Target, a bacterial CBS domain-containing protein: MKSRTVDSIMLPCPENLPLTPSVASGEKIVRAVELMIGHNLDRIAVIRDRRAIGMVRLEEAFKELGLEMPVPGNPE

Starting nanobody: QVQLQESGGGLVQAGGSLRLSCAASGTTDRILIMGWYRQAPGKEREFVATITIGRSTKYADSVKGRFTISRDNAKNTVYLQMNSLKPEDTAVYYCAVLVLTEDLIPYWGQGTQVTVSS

This is the structural model for those sequences.
């Protein structure tokens, strides 16, 4: 069974990760993708108890959802 | 059901230009990503360009500087301006979109032939 929450693909939080926008622990990966694409981000913070506990990368989210499309990049 | 209508393909001499269009219909949901892919005979389908609803773009290295992707959100239409065409660009070009419902659903067009003669 394929996991559909951010917790299953969460990576360690880097030092400079902005905390806005963010998704909560336990939220669906689809929601994280929506926010990242809408804000032109390739990663997003995962929050629990008002603190960053990790991050999700857009590429990993696409992979987990089985999307064959290449992950969009930032503008050049 | 989402339907994709591609147009603008054809035969062109090397160094020439073409503009592809793809109109998406049959949905009121947001289309988060629109893009173009291509497949030459005997080869795997490869990424060409994508543009997000936020206008972020990505290009394959082989087309950077020559191709420009754009979208018209009012018409749910994506465009690919192809300049300085080379015989190596010959392929069937497919439109693809990623539609946000409760899930993320990809849709693919039927393809349009682009042939670049030397």
């Amino acid at each position: 069974m394929k996991s559909r929450t951010v917790d299953s693909i969460m990576l360690p939080c880097p030092e400079n990760l902005p905390l806005t926008p963010s998704v909560a622990s336990g939220e669906k990966i689809v929601r994280a993708v929506e926010l990242m694409i809408g804000h032109n981000l390739d990663r997003i913070a995962v929050i629990r108890d008002r603190r960053a506990i990790g991050m999700v990368r857009l590429e990993e989210a696409f992979k987990e959802l089985g999307l064959e499309m290449p992950v969009p990049g930032n503008p050049e | 059901q989402v339907q994709l209508q591609e147009s603008g393909g054809g035969l062109v001499q090397a160094g020439g230009s073409l503009r592809l269009s793809c109109a998406a219909s049959g949905t009121t949901d947001r289309i988060l990503i629109m893009g173009w892919y291509r497949q030459a005979p005997g080869k795997e389908r490869e990424f060409v360009a994508t543009i997000t609803i936020g206008r972020s773009t990505k290009y394959a290295d082989s087309v950077k500087g020559r191709f420009t992707i754009s979208r018209d959100n009012a018409k749910n239409t994506v465009y690919l301006q192809m300049n300085s065409l080379k015989p190596e660009d010959t392929a069937v070009y497919y439109c693809a979109v990623l539609v946000l419902t409760e899930d993320l659903i990809p849709y693919w067009g039927q393809g349009t032939q682009v042939t670049v003669s030397s």

The site combines a largely nonpolar helical surface, including target V30, V33, E34, I37, F62 and L65, with loops at N40–D42 and L67–N74. At the start, the nanobody's CDR1 and CDR3 loops cover the helices, while its framework and CDR2 meet target residues 68–73. Numbering is sequential along each chain, not by an antibody scheme.

All complexes here are modelled, and all binding outcomes are predicted from them rather than measured. Swaps are always in the binder, and each mutant is compared with the parent, the best design so far.

## Mutant 1: CDR3

Problem: L100 rests against target E34, while E102 and D103 graze target V30. What do L100V, E102D and D103E do together?

Solution: The mutant comes out ahead in the prediction and becomes the parent. V100 keeps E34, and both acids stay peripheral. Binder L32 gains target E34, L104 gains target L65, and T101's backbone hydrogen-bonds to target R31, though binder K58 loses a hydrogen bond. CDR3 may sit more snugly, but no single swap can be credited.

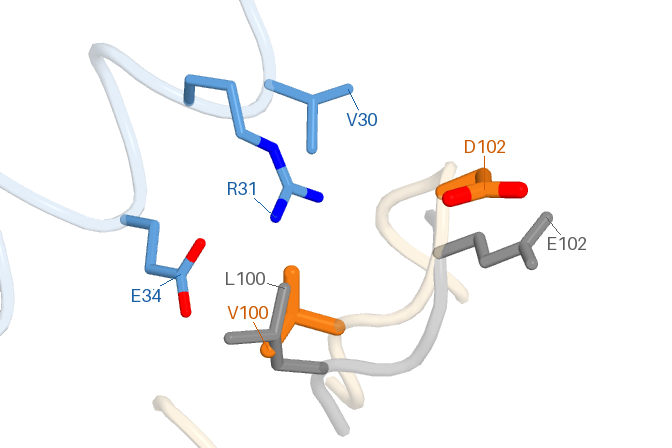
L100V and E102D near target V30, R31 and E34, with old side chains gray, new ones orange and target residues blue. Here and below, any dashes link polar atoms that lie close in one sampled model; a bond that most other predictions lack is treated as absent in the text.

## Mutant 2: position 55

Problem: R55 in CDR2 only brushes target N40. Does R55G matter?

Solution: The prediction hardly moves, so the parent stays. Glycine makes no lasting contact, and binder K58 regains its bond to target V71's backbone. The arginine seems dispensable.

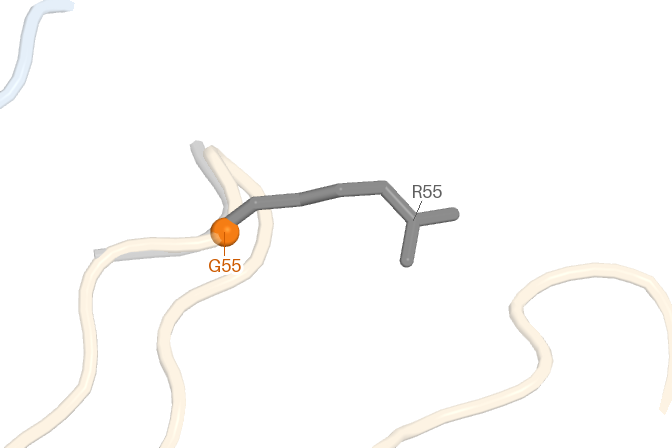
R55G, with no target residue close enough to draw.

## Mutant 3: positions 101 and 104

Problem: In CDR3, T101's backbone bonds to target R31, and L104 nestles among target V30, V33, L65 and L67. What follows from T101A with L104N?

Solution: The predicted effect is strongly negative. The binder shifts, and A101 loses contact. N104 bonds to target R4's backbone but keeps only L65 of the leucine's partners. A polar amide probably suits this greasy patch poorly, though T101A may contribute.

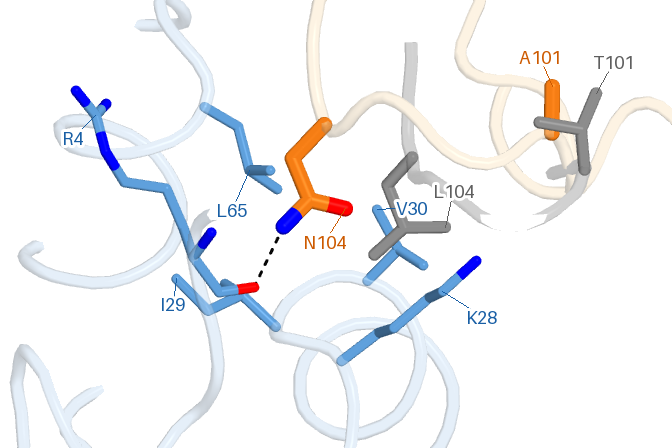
L104N and T101A near target R4, V30 and L65, with the old binder laid onto the new pose.

## Mutant 4: position 104

Problem: Can L104P, a nonpolar swap, cover the same patch around target V33?

Solution: It is predicted to bind more weakly. Proline keeps target V30, L65 and L67 but misses V33. Binder L98 also loses target M69, and T101 its hydrogen bond. Leucine's reach and freer backbone probably both help.

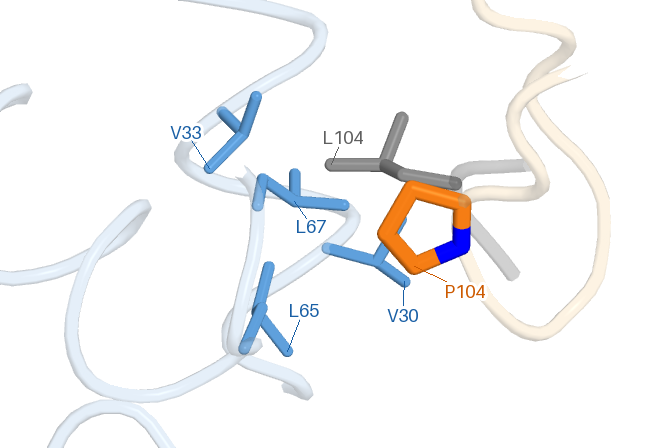
L104P beside target V30, V33, L65 and L67.

## Mutant 5: position 97

Problem: V97 in CDR3 has only a glancing contact with target M69. What does V97I change?

Solution: The calculation finds little difference, and valine stays. Isoleucine is just as marginal, so its extra carbon apparently covers nothing useful.

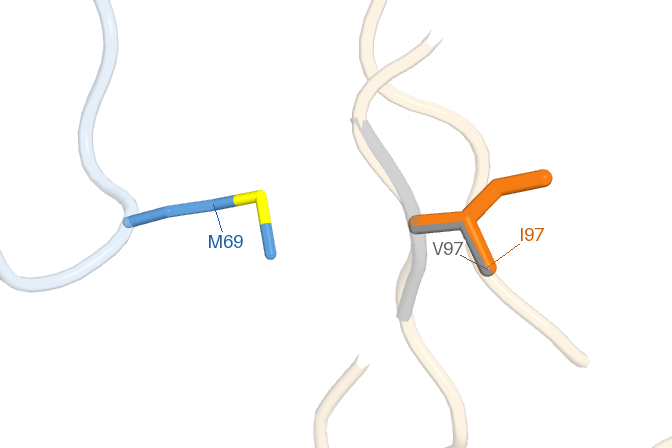
V97I near target M69.

## Mutant 6: position 102

Problem: D102 in CDR3 skims target S3, V30 and R31. How does the bulky D102W fare?

Solution: It comes out behind in the prediction. Tryptophan merely grazes V30. It may leave a large ring exposed while giving up attraction to positively charged R31.

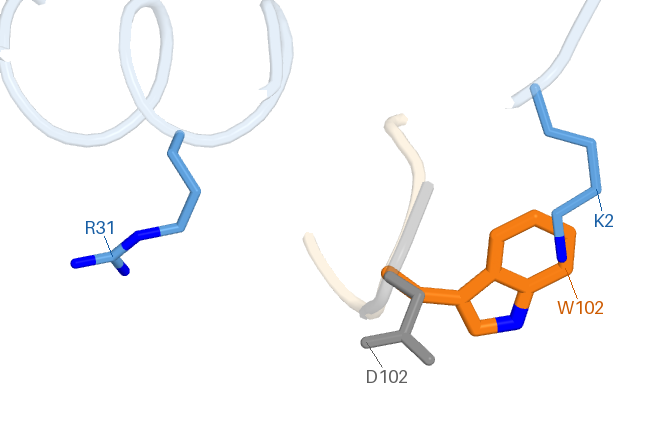
D102W near target K2 and R31.

## Mutant 7: position 54

Problem: The backbone of G54 in CDR2 hydrogen-bonds to target N40. What happens with G54T?

Solution: The predicted effect is neutral, leaving the parent in place. Threonine leans on target G38 instead, perhaps an even trade for the bond.

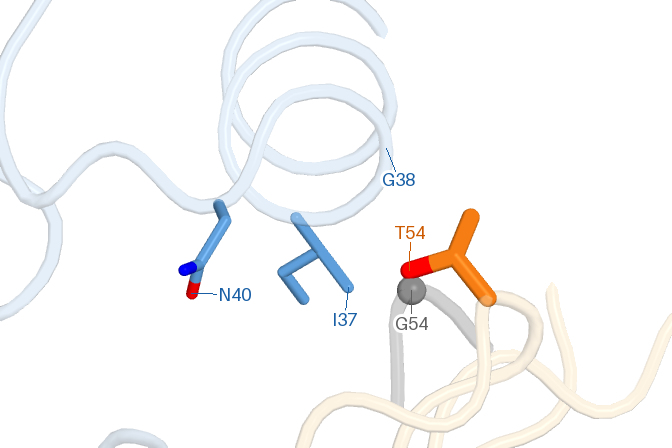
G54T beside target I37, G38 and N40.

## Mutant 8: positions 56 and 101

Problem: S56 in CDR2 lightly touches target N40, and T101 bonds to target R31. How do S56E and T101Q compare?

Solution: The pair is disfavored by the calculation. E56 reaches target N40 and P72, but Q101 makes no stable contact. Binder I33 loses target P72, and V100 loses target E34. These losses may outweigh the gains, and either swap could be responsible.

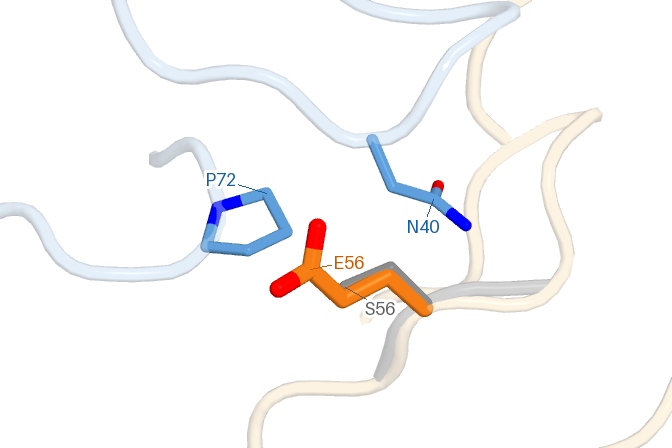
S56E beside target N40 and P72.

## Mutant 9: positions 30 and 98

Problem: R30 in CDR1 forms a salt bridge with target E34, and L98 in CDR3 lies against target F62, L67 and M69. What do R30L and L98Q bring?

Solution: The mutant falls far behind in the prediction. It cannot be placed reliably on the target, so its contacts are unknown. Losing a charge pair and putting an amide on a nonpolar surface are both plausible causes.

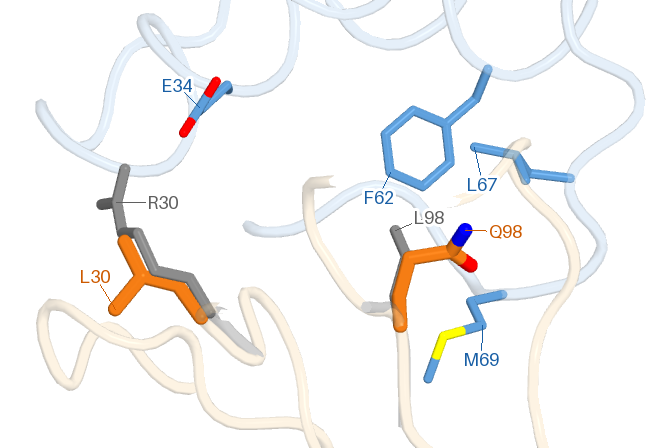
L98Q and R30L laid onto the earlier pose, near target E34, F62, L67 and M69.

## Mutant 10: positions 32, 97 and 101

Problem: L32 in CDR1 covers target E34 and I37, V97 grazes target M69, and T101 bonds to target R31. What about L32T, V97Y and T101D?

Solution: The trio is strongly disfavored by the calculation, and no trustworthy binding arrangement emerges. Threonine may cover I37 poorly, or tyrosine may crowd CDR3, but the swaps cannot be separated.

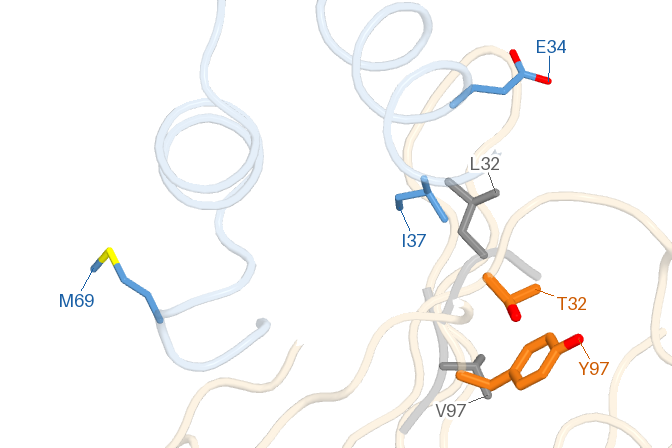
L32T and V97Y with target E34, I37 and M69.

## Mutant 11: position 53

Problem: I53 in CDR2 sits at the fringe of target I37 and G38. What does I53R do?

Solution: It is predicted to bind more tightly and is carried forward. R53 has no persistent target contact, but the binder repositions. Framework Y37 bonds to target P70's backbone, and F47 meets target P72 and G73. Binder R30 loses its salt bridge, and I33 leaves target F62 and P72. The benefit may lie in the framework's new grip, though the contacts do not explain why arginine prompts it.

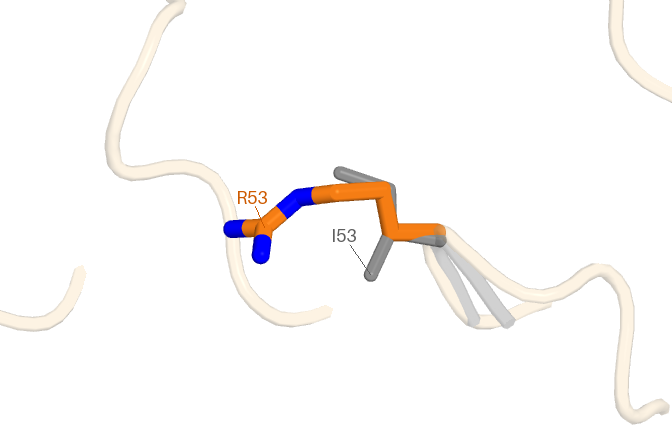
I53R, with the old binder laid onto the new pose and no target residue close enough to draw.

## Mutant 12: position 55 again

Problem: In the new parent, R55 has no regular target partner. Does R55G register here?

Solution: The two are about level in the prediction, and arginine stays. Glycine has no partner either, consistent with a position outside the interface.

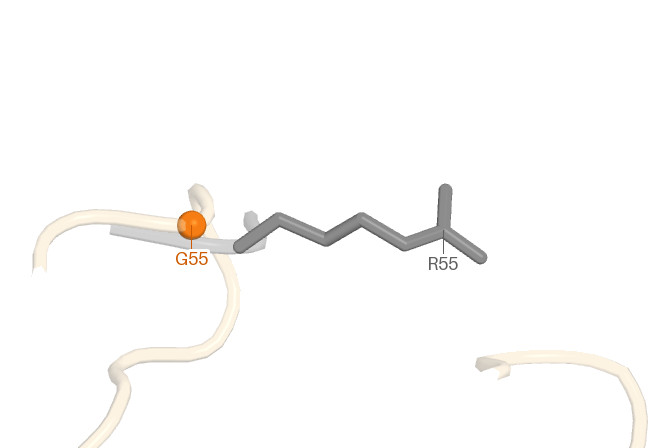
R55G, with no target residue within drawing range.

## Mutant 13: positions 33 and 54

Problem: I33 in CDR1 rests on target I37, while G54 now has no lasting contact. What comes of I33L with G54K?

Solution: The predicted effect is positive, and both swaps join the parent. L33 still rests on I37, and K54 stays clear of the target. Leucine's branching might fit better, but the contacts neither explain the gain nor assign it to one swap.

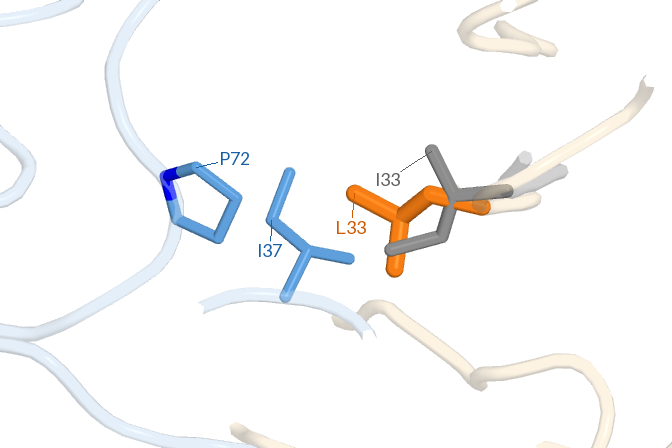
I33L near target I37 and P72.

## Mutant 14: position 98

Problem: L98 now lies against target M69. Can L98K take its place?

Solution: The mutant is predicted to bind much more weakly. Lysine only skims target L67 and M69, and the binder shifts, separating framework Y37 from target P70 and F47 from target P72. Together with the mutant containing L98Q, this suggests that the spot needs a nonpolar side chain.

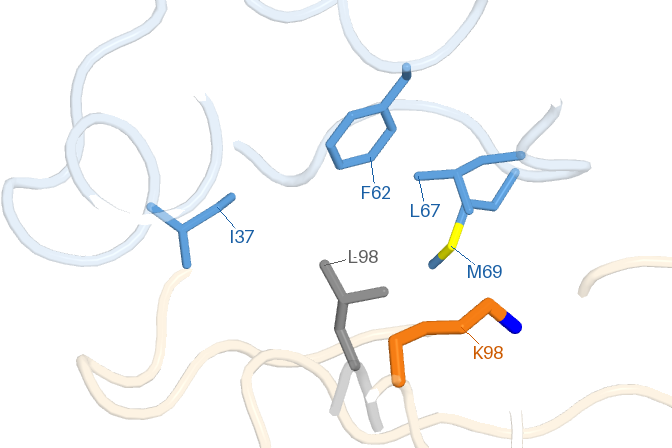
L98K near target I37, F62, L67 and M69.

## Mutant 15: positions 32 and 103

Problem: L32 covers target E34 and I37, and E103 brushes target V30. How do L32Y and E103D fare?

Solution: The pair comes out far behind in the prediction. Y32 keeps both partners and bonds to the backbone of target E34 and G38, while D103 stays marginal. However, binder S56, Y59 and P106 lose target N40, N74 and M69, respectively. The larger ring may disturb the wider fit, though its effect is not isolated.

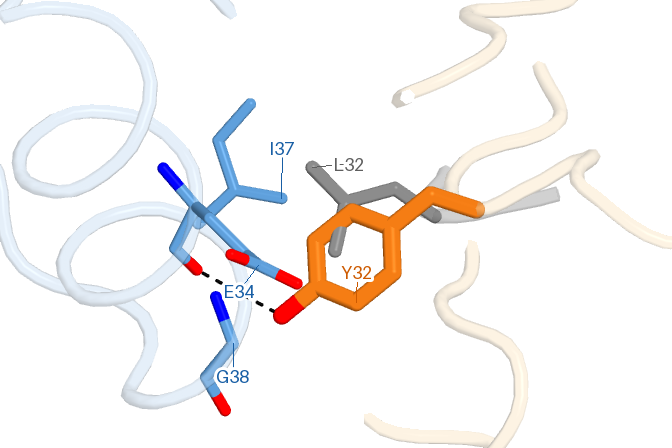
L32Y beside target E34, I37 and G38.

## Mutant 16: position 106

Problem: P106 in CDR3 sits against target M69. What does P106Q change?

Solution: The calculation strongly disfavors it. Glutamine touches target L67, E68 and M69 and bonds to E68's backbone. Yet the binder moves, and its F47, S56 and Y59 lose target G73, N40 and N74, respectively. Proline's rigidity probably supports the parent's arrangement.

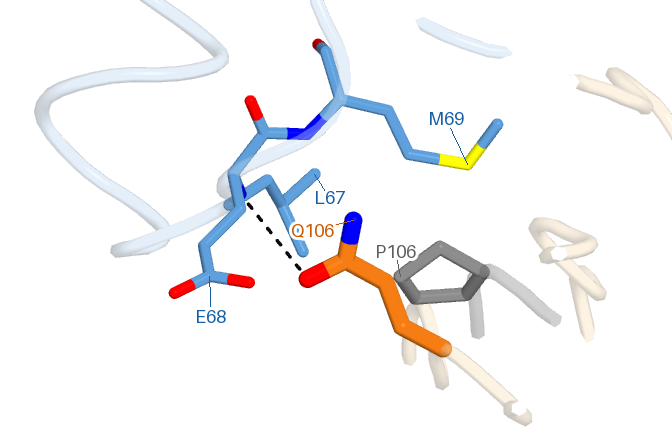
P106Q beside target L67, E68 and M69.

## Mutant 17: positions 52 and 100

Problem: T52 in CDR2 touches target I37, and V100 touches target E34. What results from T52N with V100W?

Solution: The predicted effect is negative. N52 trades packing for hydrogen bonds to the backbone of target I37 and G38, and W100 adds target V30. The new bonds may not repay the cost of shedding water, or tryptophan may be too bulky.

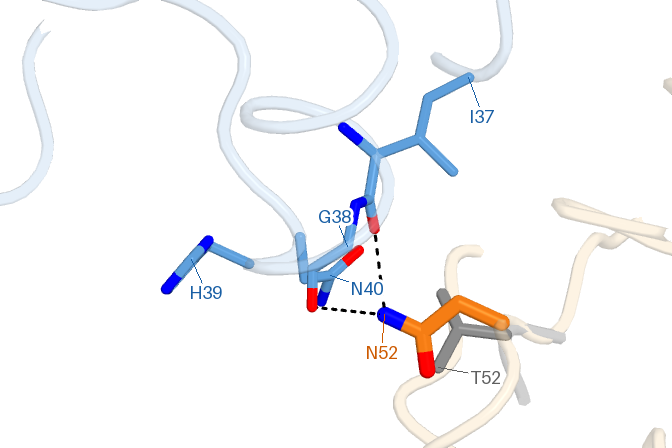
T52N near target I37, G38, H39 and N40.

## What the target wants

The best design is mutant 13, carrying I33L, I53R, G54K, L100V, E102D and D103E. It comes out far ahead of the start in the prediction, with a confidently modelled interface.

Its sequence: QVQLQESGGGLVQAGGSLRLSCAASGTTDRILLMGWYRQAPGKEREFVATITRKRSTKYADSVKGRFTISRDNAKNTVYLQMNSLKPEDTAVYYCAVLVVTDELIPYWGQGTQVTVSS

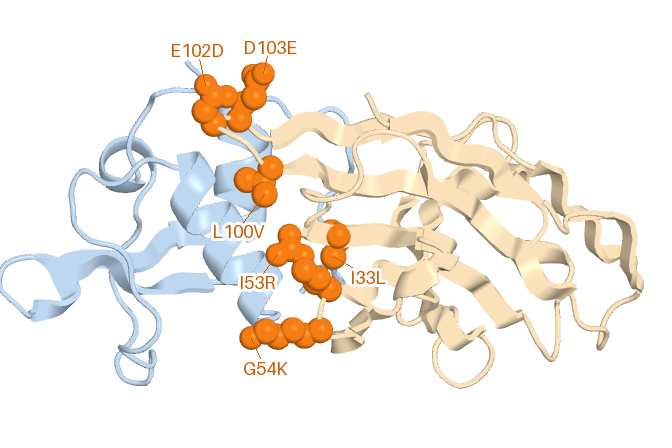
The final complex, with the target pale blue, the binder pale orange and side chains that differ from the start as orange spheres.

On the helices, the predictions favor moderately sized, mostly nonpolar binder side chains: L104 on target V30, V33 and L67; L32, L33 and T52 around target I37; and V100 against target E34.

Along the target's loop, they favor nonpolar L98 and rigid P106 against M69. The favored design also lays aromatic binder Y37, F47 and W108 along target residues 68–73, with Y59 and D61 hydrogen-bonding to target N74, although these positions were never varied.

At the binder's edge, the predictions favor arginine over isoleucine at 53 and tolerate glycine at 55. They argue against a charge at 98, glutamine at 106, proline at 104 and tryptophan at 102. Combined swaps also suggest caution with polar residues at 104 and with replacing L32 or T101. Above all, they favor preserving the fit across both helices and loop over adding a local hydrogen bond that disturbs it.